Scientist: The target is an LXG domain-containing protein from Pediococcus.

Target sequence: MRANIQTYAGTISKLTEILEQTGDQVDPFFQELKKWMQLGQVADLDQVKLAEIKNQFQLATDNYRSIEKELTEMQAPIKFIGKHQNLKHDYLRYIEECQKMVDTINPEAKKVNAEDFNASEKAQAEIMGQITKTLTRIMNMLLA

Starting minibinder: NKRLPRYVIPKTLKAMANGDTDLLVETLTEAARELGDPAAERAPRMTVDELMVELRRVTARIR

Backbone model:
Amino acid sequence: MRANIQTYAGTISKLTEILEQTGDQVDPFFQELKKWMQLGQVADLDQVKLAEIKNQFQLATDNYRSIEKELTEMQAPIKFIGKHQNLKHDYLRYIEECQKMVDTINPEAKKVNAEDFNASEKAQAEIMGQITKTLTRIMNMLLA
Amino acid sequence: NKRLPRYVIPKTLKAMANGDTDLLVETLTEAARELGDPAAERAPRMTVDELMVELRRVTARIR
């Protein structure tokens, strides 16, 4: 079933709210871990605190996944097909990179794989830039 | 874990999805105030078509 314009706007709005709210909720934990990593002091973090940070990153990743089925199964209106395909591809890649970052954190060993963490951070930033450009284009097409 | 660089995007999309003119007014007012744009004062008196035109213009200025 091909979505009408209003239904499509609703799904894209839901996606943008998930991205904004989840990012705001996880960012303090991300900034805290980055501070410890930049100081070379991850081993000084309490194991429980590092486990909490990993758990918050996993919750954020799971929250991003919550719309995945709706987004990938939706048949976008004809004028949005190309942009919607770009959005789906980039969003799935974003989730994959978020999961990679979670997997770099080992609370039991009090370690973070810094090389993989930093690579994921860079990839996430690049993919979010692509998602933002696509979302901006979709919004402008809806406003047209 | 990057946030969207433009907070106005989610509110505009929500307003359009729901046909919510009041939310369009709120969103344009907020974005225009951040830019010092005179549309902030005019938004409550605009038609829906005017709001959409101004939102496109103002959103292009927010990077």

Colleague: All structures and effects on binding here are computed predictions rather than measurements.

Scientist: Does R3N with L4Q weaken or strengthen the binder's predicted grip?

Colleague: It weakens it, so the starting design remains the parent, the one to build on. Binder Arg3 and Leu4, in helix 1, rest against target Gly23 and Thr16/Leu19, respectively. The mutant has no reliable placement, but polar glutamine may suit Leu19 poorly.

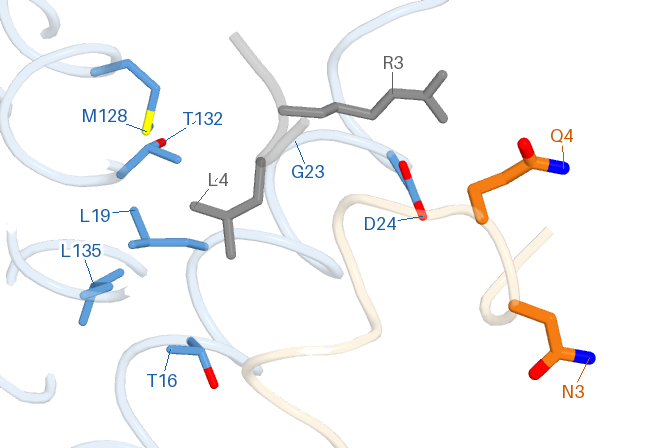
R3N and L4Q overlaid on the parent's pose near target Thr16, Leu19 and Gly23, with old side chains gray, new ones orange and target residues blue. Here and below, any dashes link polar atoms that lie close in one sampled model; only those that persist from model to model count as bonds in the text.

Scientist: Is the R3L, T59I mutant predicted to bind more strongly?

Colleague: No, more weakly, and the parent stays. Binder Arg3 meets target Gly23, and binder Thr59, in helix 4, meets target Met139. The mutant's position is uncertain, so contacts cannot explain the loss.

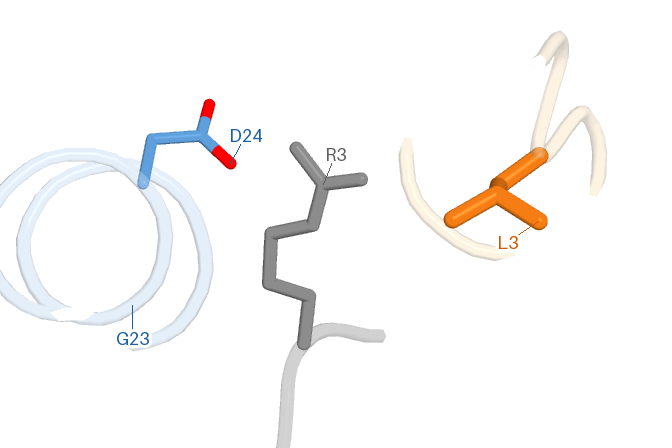
R3L overlaid on the parent's pose near target Gly23 and Asp24.

Scientist: Is modelled binding better with L13I and M52K?

Colleague: Yes, far better, and this becomes the parent. In helix 1, Ile13 keeps leucine's contacts with target Ile12, Ser13 and Met139 and adds Leu142. In helix 4, Lys52 lies against target Leu143, as methionine does. Binder Lys14 loses a backbone hydrogen bond to target Ser13. Isoleucine's branching may fit this largely nonpolar patch better, though neither edit is tested alone.

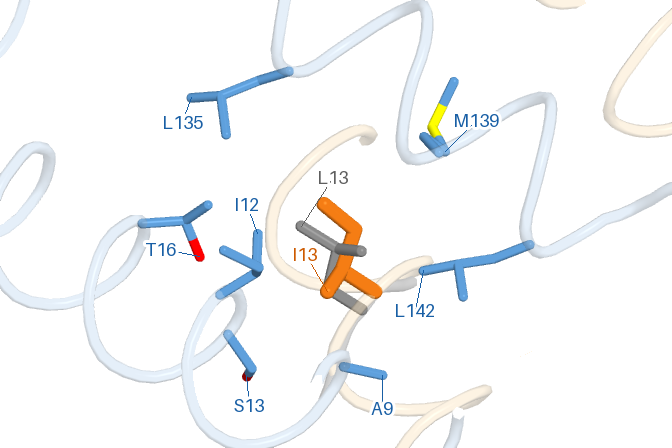
L13I among target Ile12, Ser13, Met139 and Leu142.

Scientist: Choose one label for A17N with R56Y: beneficial, detrimental or neutral.

Colleague: Strongly detrimental in the prediction, so neither is kept. Binder Ala17 touches target Ala9 and hydrogen-bonds through its backbone to Gln6. Binder Arg56 touches target Leu143 and hydrogen-bonds to its backbone. The mutant cannot be placed confidently; crowding by asparagine or loss of arginine's bond could contribute.

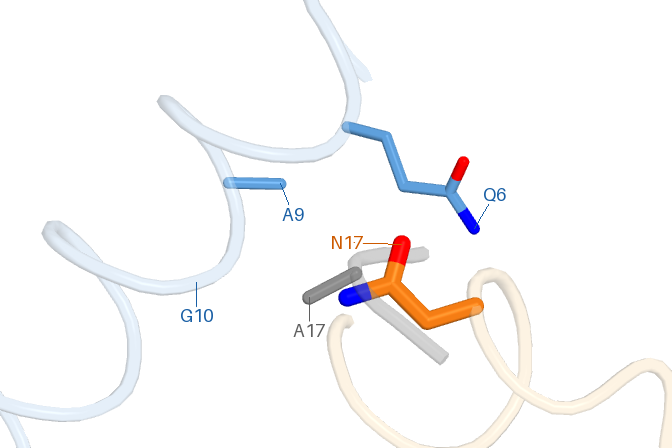
A17N beside target Gln6, Ala9 and Gly10.

Scientist: Do P10R and R63Q loosen or tighten the grip?

Colleague: They tighten the predicted grip, giving a new parent. Binder Pro10 only grazes the target, whereas Arg10 lies along target Thr16 and forms salt bridges with Glu17 and Glu20. At the binder's tail, Gln63 brushes target Thr136, where arginine has no stable contact. Charge pairing is the likelier explanation, though it isn't isolated.

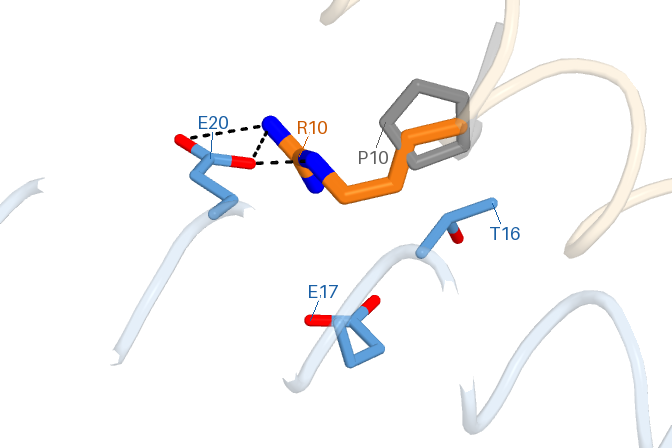
P10R beside target Thr16, Glu17 and Glu20.

Scientist: Is the R6Y, M16D mutant a stronger binder?

Colleague: No, it is predicted to be far weaker and is dropped. In helix 1, Tyr6 replaces arginine's glancing contacts with packing against target Leu19, Glu20, Met128 and Leu135, plus a hydrogen bond to Thr132. But Asp16 keeps only target Leu143, losing methionine's contact with Leu142, and binder Arg10 loses its bridge to target Glu17. A carboxylate beside leucines may cost more than the tyrosine gains.

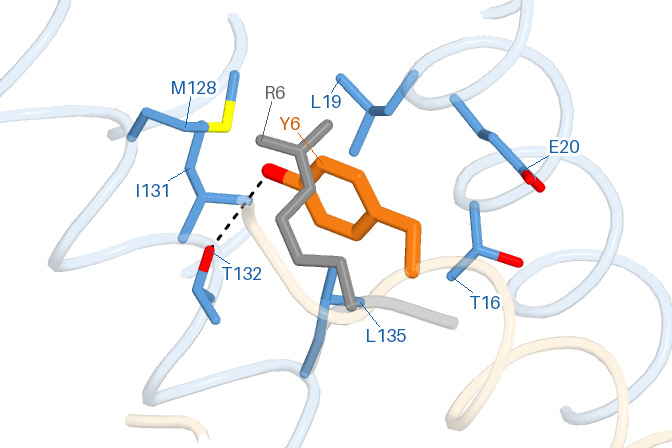
R6Y among target Leu19, Glu20, Met128, Thr132 and Leu135.

Scientist: Does the binder do better with P5L, E30R and K52F?

Colleague: Yes, computed binding is better, and all three carry forward. Unlike proline, binder Leu5 settles against target Thr132. Binder Phe52 keeps lysine's contact with target Leu143, while position 30, in helix 2, has no steady contact either way. Binder Arg56 gains target Asn140, and binder Ile9 loses target Met139. Leucine's added packing may help, but the credit is unresolved.

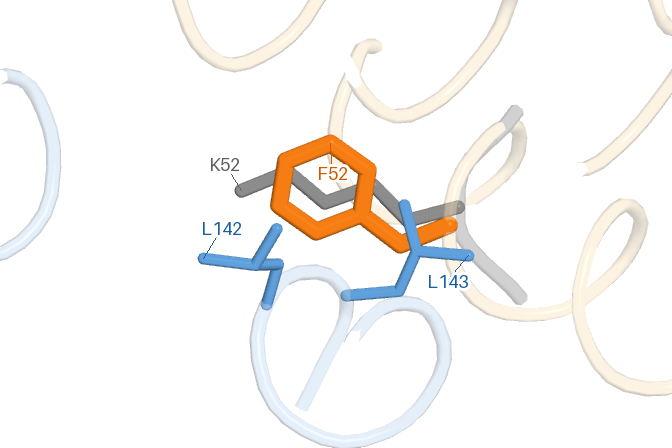
K52F beside target Leu142 and Leu143.

Scientist: Is A39V with F52K beneficial, detrimental or neutral?

Colleague: Neutral, as modelled, so the parent stands. Neither alanine nor valine at 39, in helix 3, engages the target. Binder Lys52 still meets target Leu143, suggesting that its hydrocarbon stem can stand in for the ring.

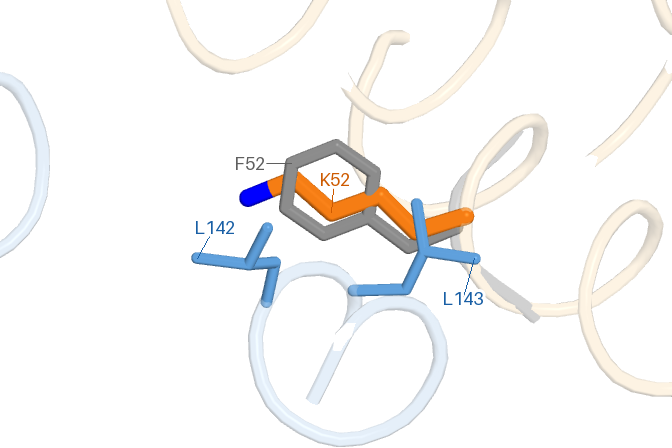
F52K beside target Leu142 and Leu143.

Scientist: Do N1S, A39V and F52K together weaken or strengthen the grip?

Colleague: Neither; the predicted grip is essentially unchanged, and the parent stays. Binder positions 1 and 39 lack lasting contacts before and after, and position 52 again keeps target Leu143.

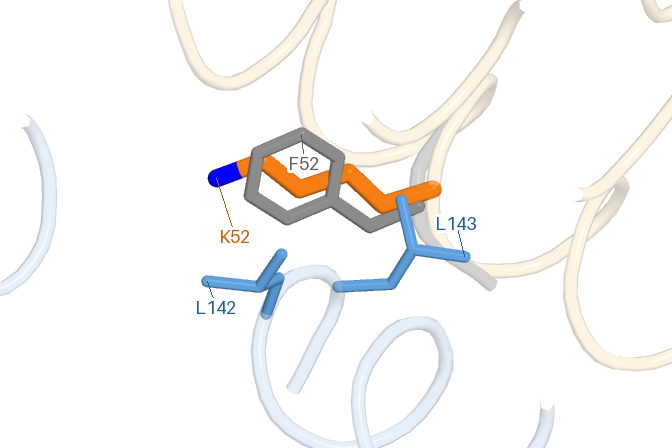
F52K near target Leu142 and Leu143.

Scientist: Is the E41S, A43P, A60P mutant stronger?

Colleague: No, it is expected to bind far more weakly and is set aside. None of the original residues steadily touches the target, and the mutant has no dependable pose. Proline lacks the backbone hydrogen that helical bonding needs, so it may disrupt binder helices 3 and 4.

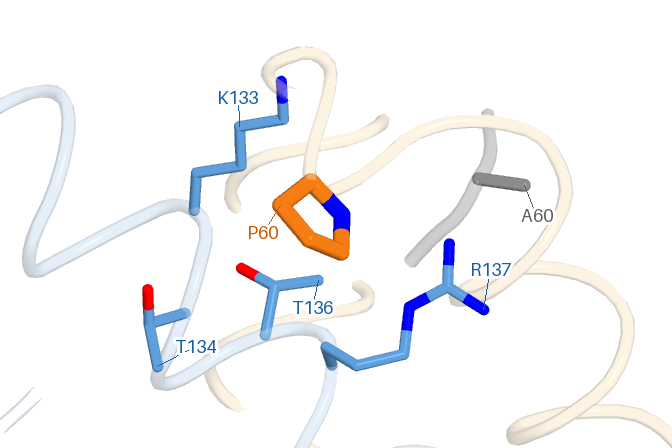
A60P overlaid on the parent's pose near target Lys133, Thr136 and Arg137.

Scientist: Does it bind better with A17N and T59V?

Colleague: No, far worse by prediction, so both are dropped. Binder Asn17 keeps alanine's contacts with target Gln6 and Ala9, and also touches Gly10 and hydrogen-bonds to its backbone. Binder Val59 meets target Met139 as threonine does, but binder Leu55 loses target Leu143. Perhaps the larger asparagine shifts the binder, though the contacts don't clearly explain so large a loss.

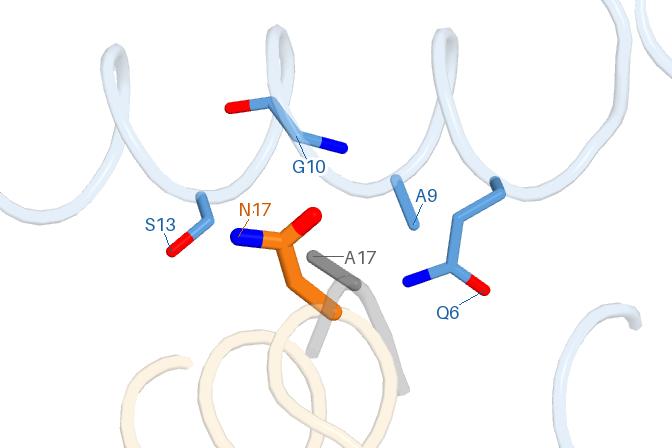
A17N near target Gln6, Ala9, Gly10 and Ser13.

Scientist: Which label fits R10K with F52D: beneficial, detrimental or neutral?

Colleague: Highly detrimental to predicted binding; the parent stays. Binder Arg10 bridges target Glu17 and Glu20, and binder Phe52 covers target Leu143, but the mutant's contacts are uncertain. Lysine preserves the positive charge, so aspartate beside leucine seems the likelier problem.

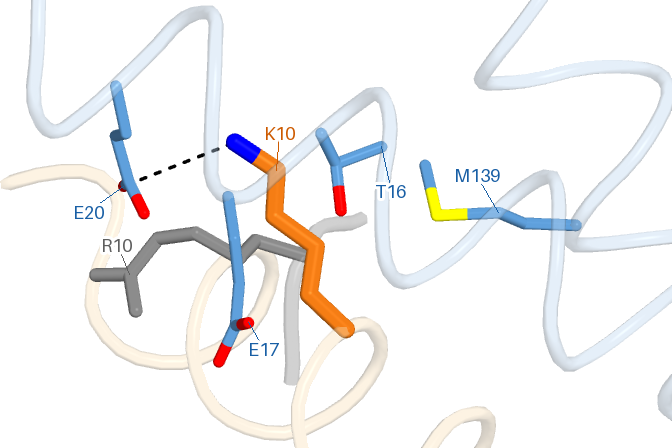
R10K near target Thr16, Glu17 and Glu20.

Scientist: Do T12L and M16V weaken or strengthen the hold?

Colleague: They greatly weaken the modelled hold and aren't kept. Binder Leu12 retains threonine's contact with target Met139, while binder Val16 retains target Leu142 and adds Ala9. Both lose target Leu143, as does binder Leu55. Binder Ile9 regains target Met139, but binder Leu5 and Arg56 lose target Thr132 and Asn140, respectively. Uncovering Leu143 plausibly contributes.

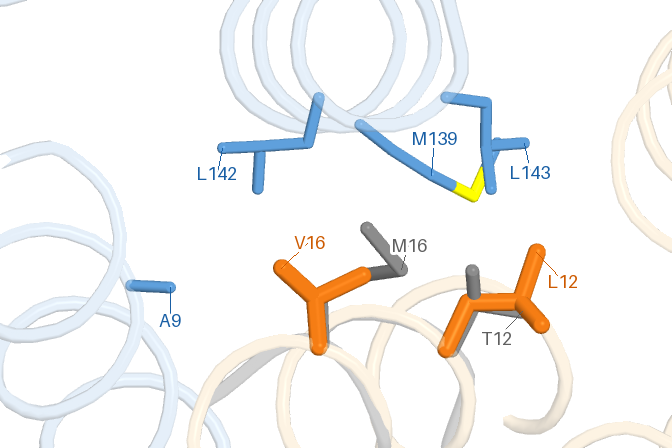
M16V and T12L near target Ala9, Met139, Leu142 and Leu143.

Scientist: Is the I13S, M16R, F52W mutant a stronger binder?

Colleague: No, far weaker in the prediction, so the parent remains. The original residues together cover target Ile12, Ser13, Met139, Leu142 and Leu143. No trustworthy pose emerges, but small polar serine, charged arginine and bulky tryptophan could each disturb that mostly hydrophobic fit.

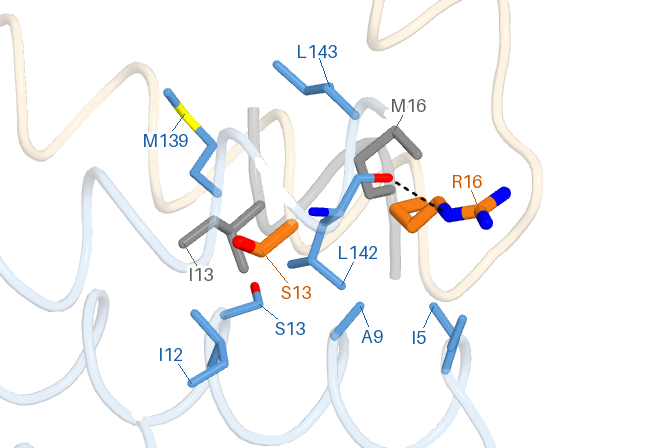
I13S and M16R near target Ile12, Met139, Leu142 and Leu143.

Scientist: Is binding better with I9V and G19N?

Colleague: No, it is predicted to be about the same, and neither carries forward. Binder Val9 keeps isoleucine's contacts with target Leu135 and Thr136 and adds Met139. Loop residue Asn19, like glycine, only skims target Gln6. Binder Met16 gains target Met1, while binder Leu55 and Arg56 lose target Leu143 and Asn140, respectively. Gains and losses may cancel.

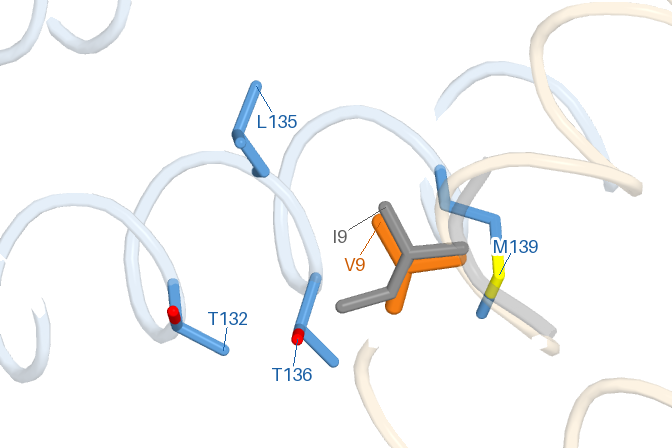
I9V beside target Leu135, Thr136 and Met139.

Scientist: Would you label I9V, R10E and F52W beneficial, detrimental or neutral?

Colleague: Strongly detrimental, as computed, so the parent stands. Binder Glu10 still touches target Thr16 and Glu20, but loses arginine's salt bridges and brings negative charge close to Glu20. Binder Val9 again adds target Met139, and binder Trp52 keeps target Leu143. Binder Lys14 gains a bridge to target Glu17, while binder Leu55 and Arg56 lose the same contacts as in the previous mutant. Since I9V is tolerated there, repulsion is a likely cause, though tryptophan may contribute.

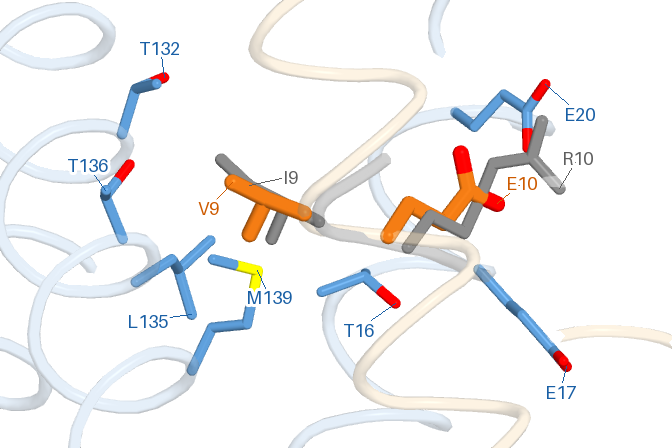
R10E and I9V near target Glu17, Glu20, Leu135 and Met139.

Scientist: Which design is best overall?

Colleague: The current parent, predicted to bind far better than the start, with a confidently modelled interface. Relative to the start, it carries P5L, P10R, L13I, E30R, M52F and R63Q.

Its sequence: NKRLLRYVIRKTIKAMANGDTDLLVETLTRAARELGDPAAERAPRMTVDELFVELRRVTARIQ

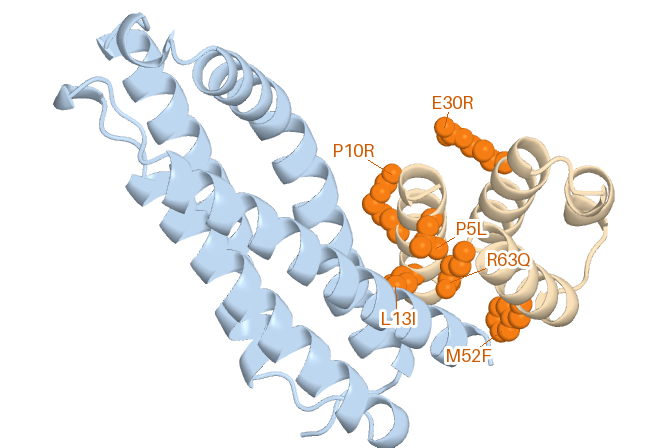
The final complex, with the target pale blue, the binder pale orange and side chains that differ from the start as orange spheres.

Scientist: What does this target want from a binder?

Colleague: The predictions favor close, mostly nonpolar packing around target Met139, Leu142 and Leu143. Binder helix 1 supplies Thr12, branched Ile13 and long, flexible Met16. Helix 4 supplies Leu55, Thr59 and phenylalanine or lysine at 52, with Arg56 hydrogen-bonding to the target's backbone. They also favor binder Arg10 facing target Glu17 and Glu20, aliphatic side chains at binder positions 5 and 9, and small Ala17 against target Ala9.

The cautions are inferred from combined edits: in the binder, avoid negative charge at 10 or 52, charged or shorter side chains at 16, asparagine at 17, and proline within helices 3 and 4.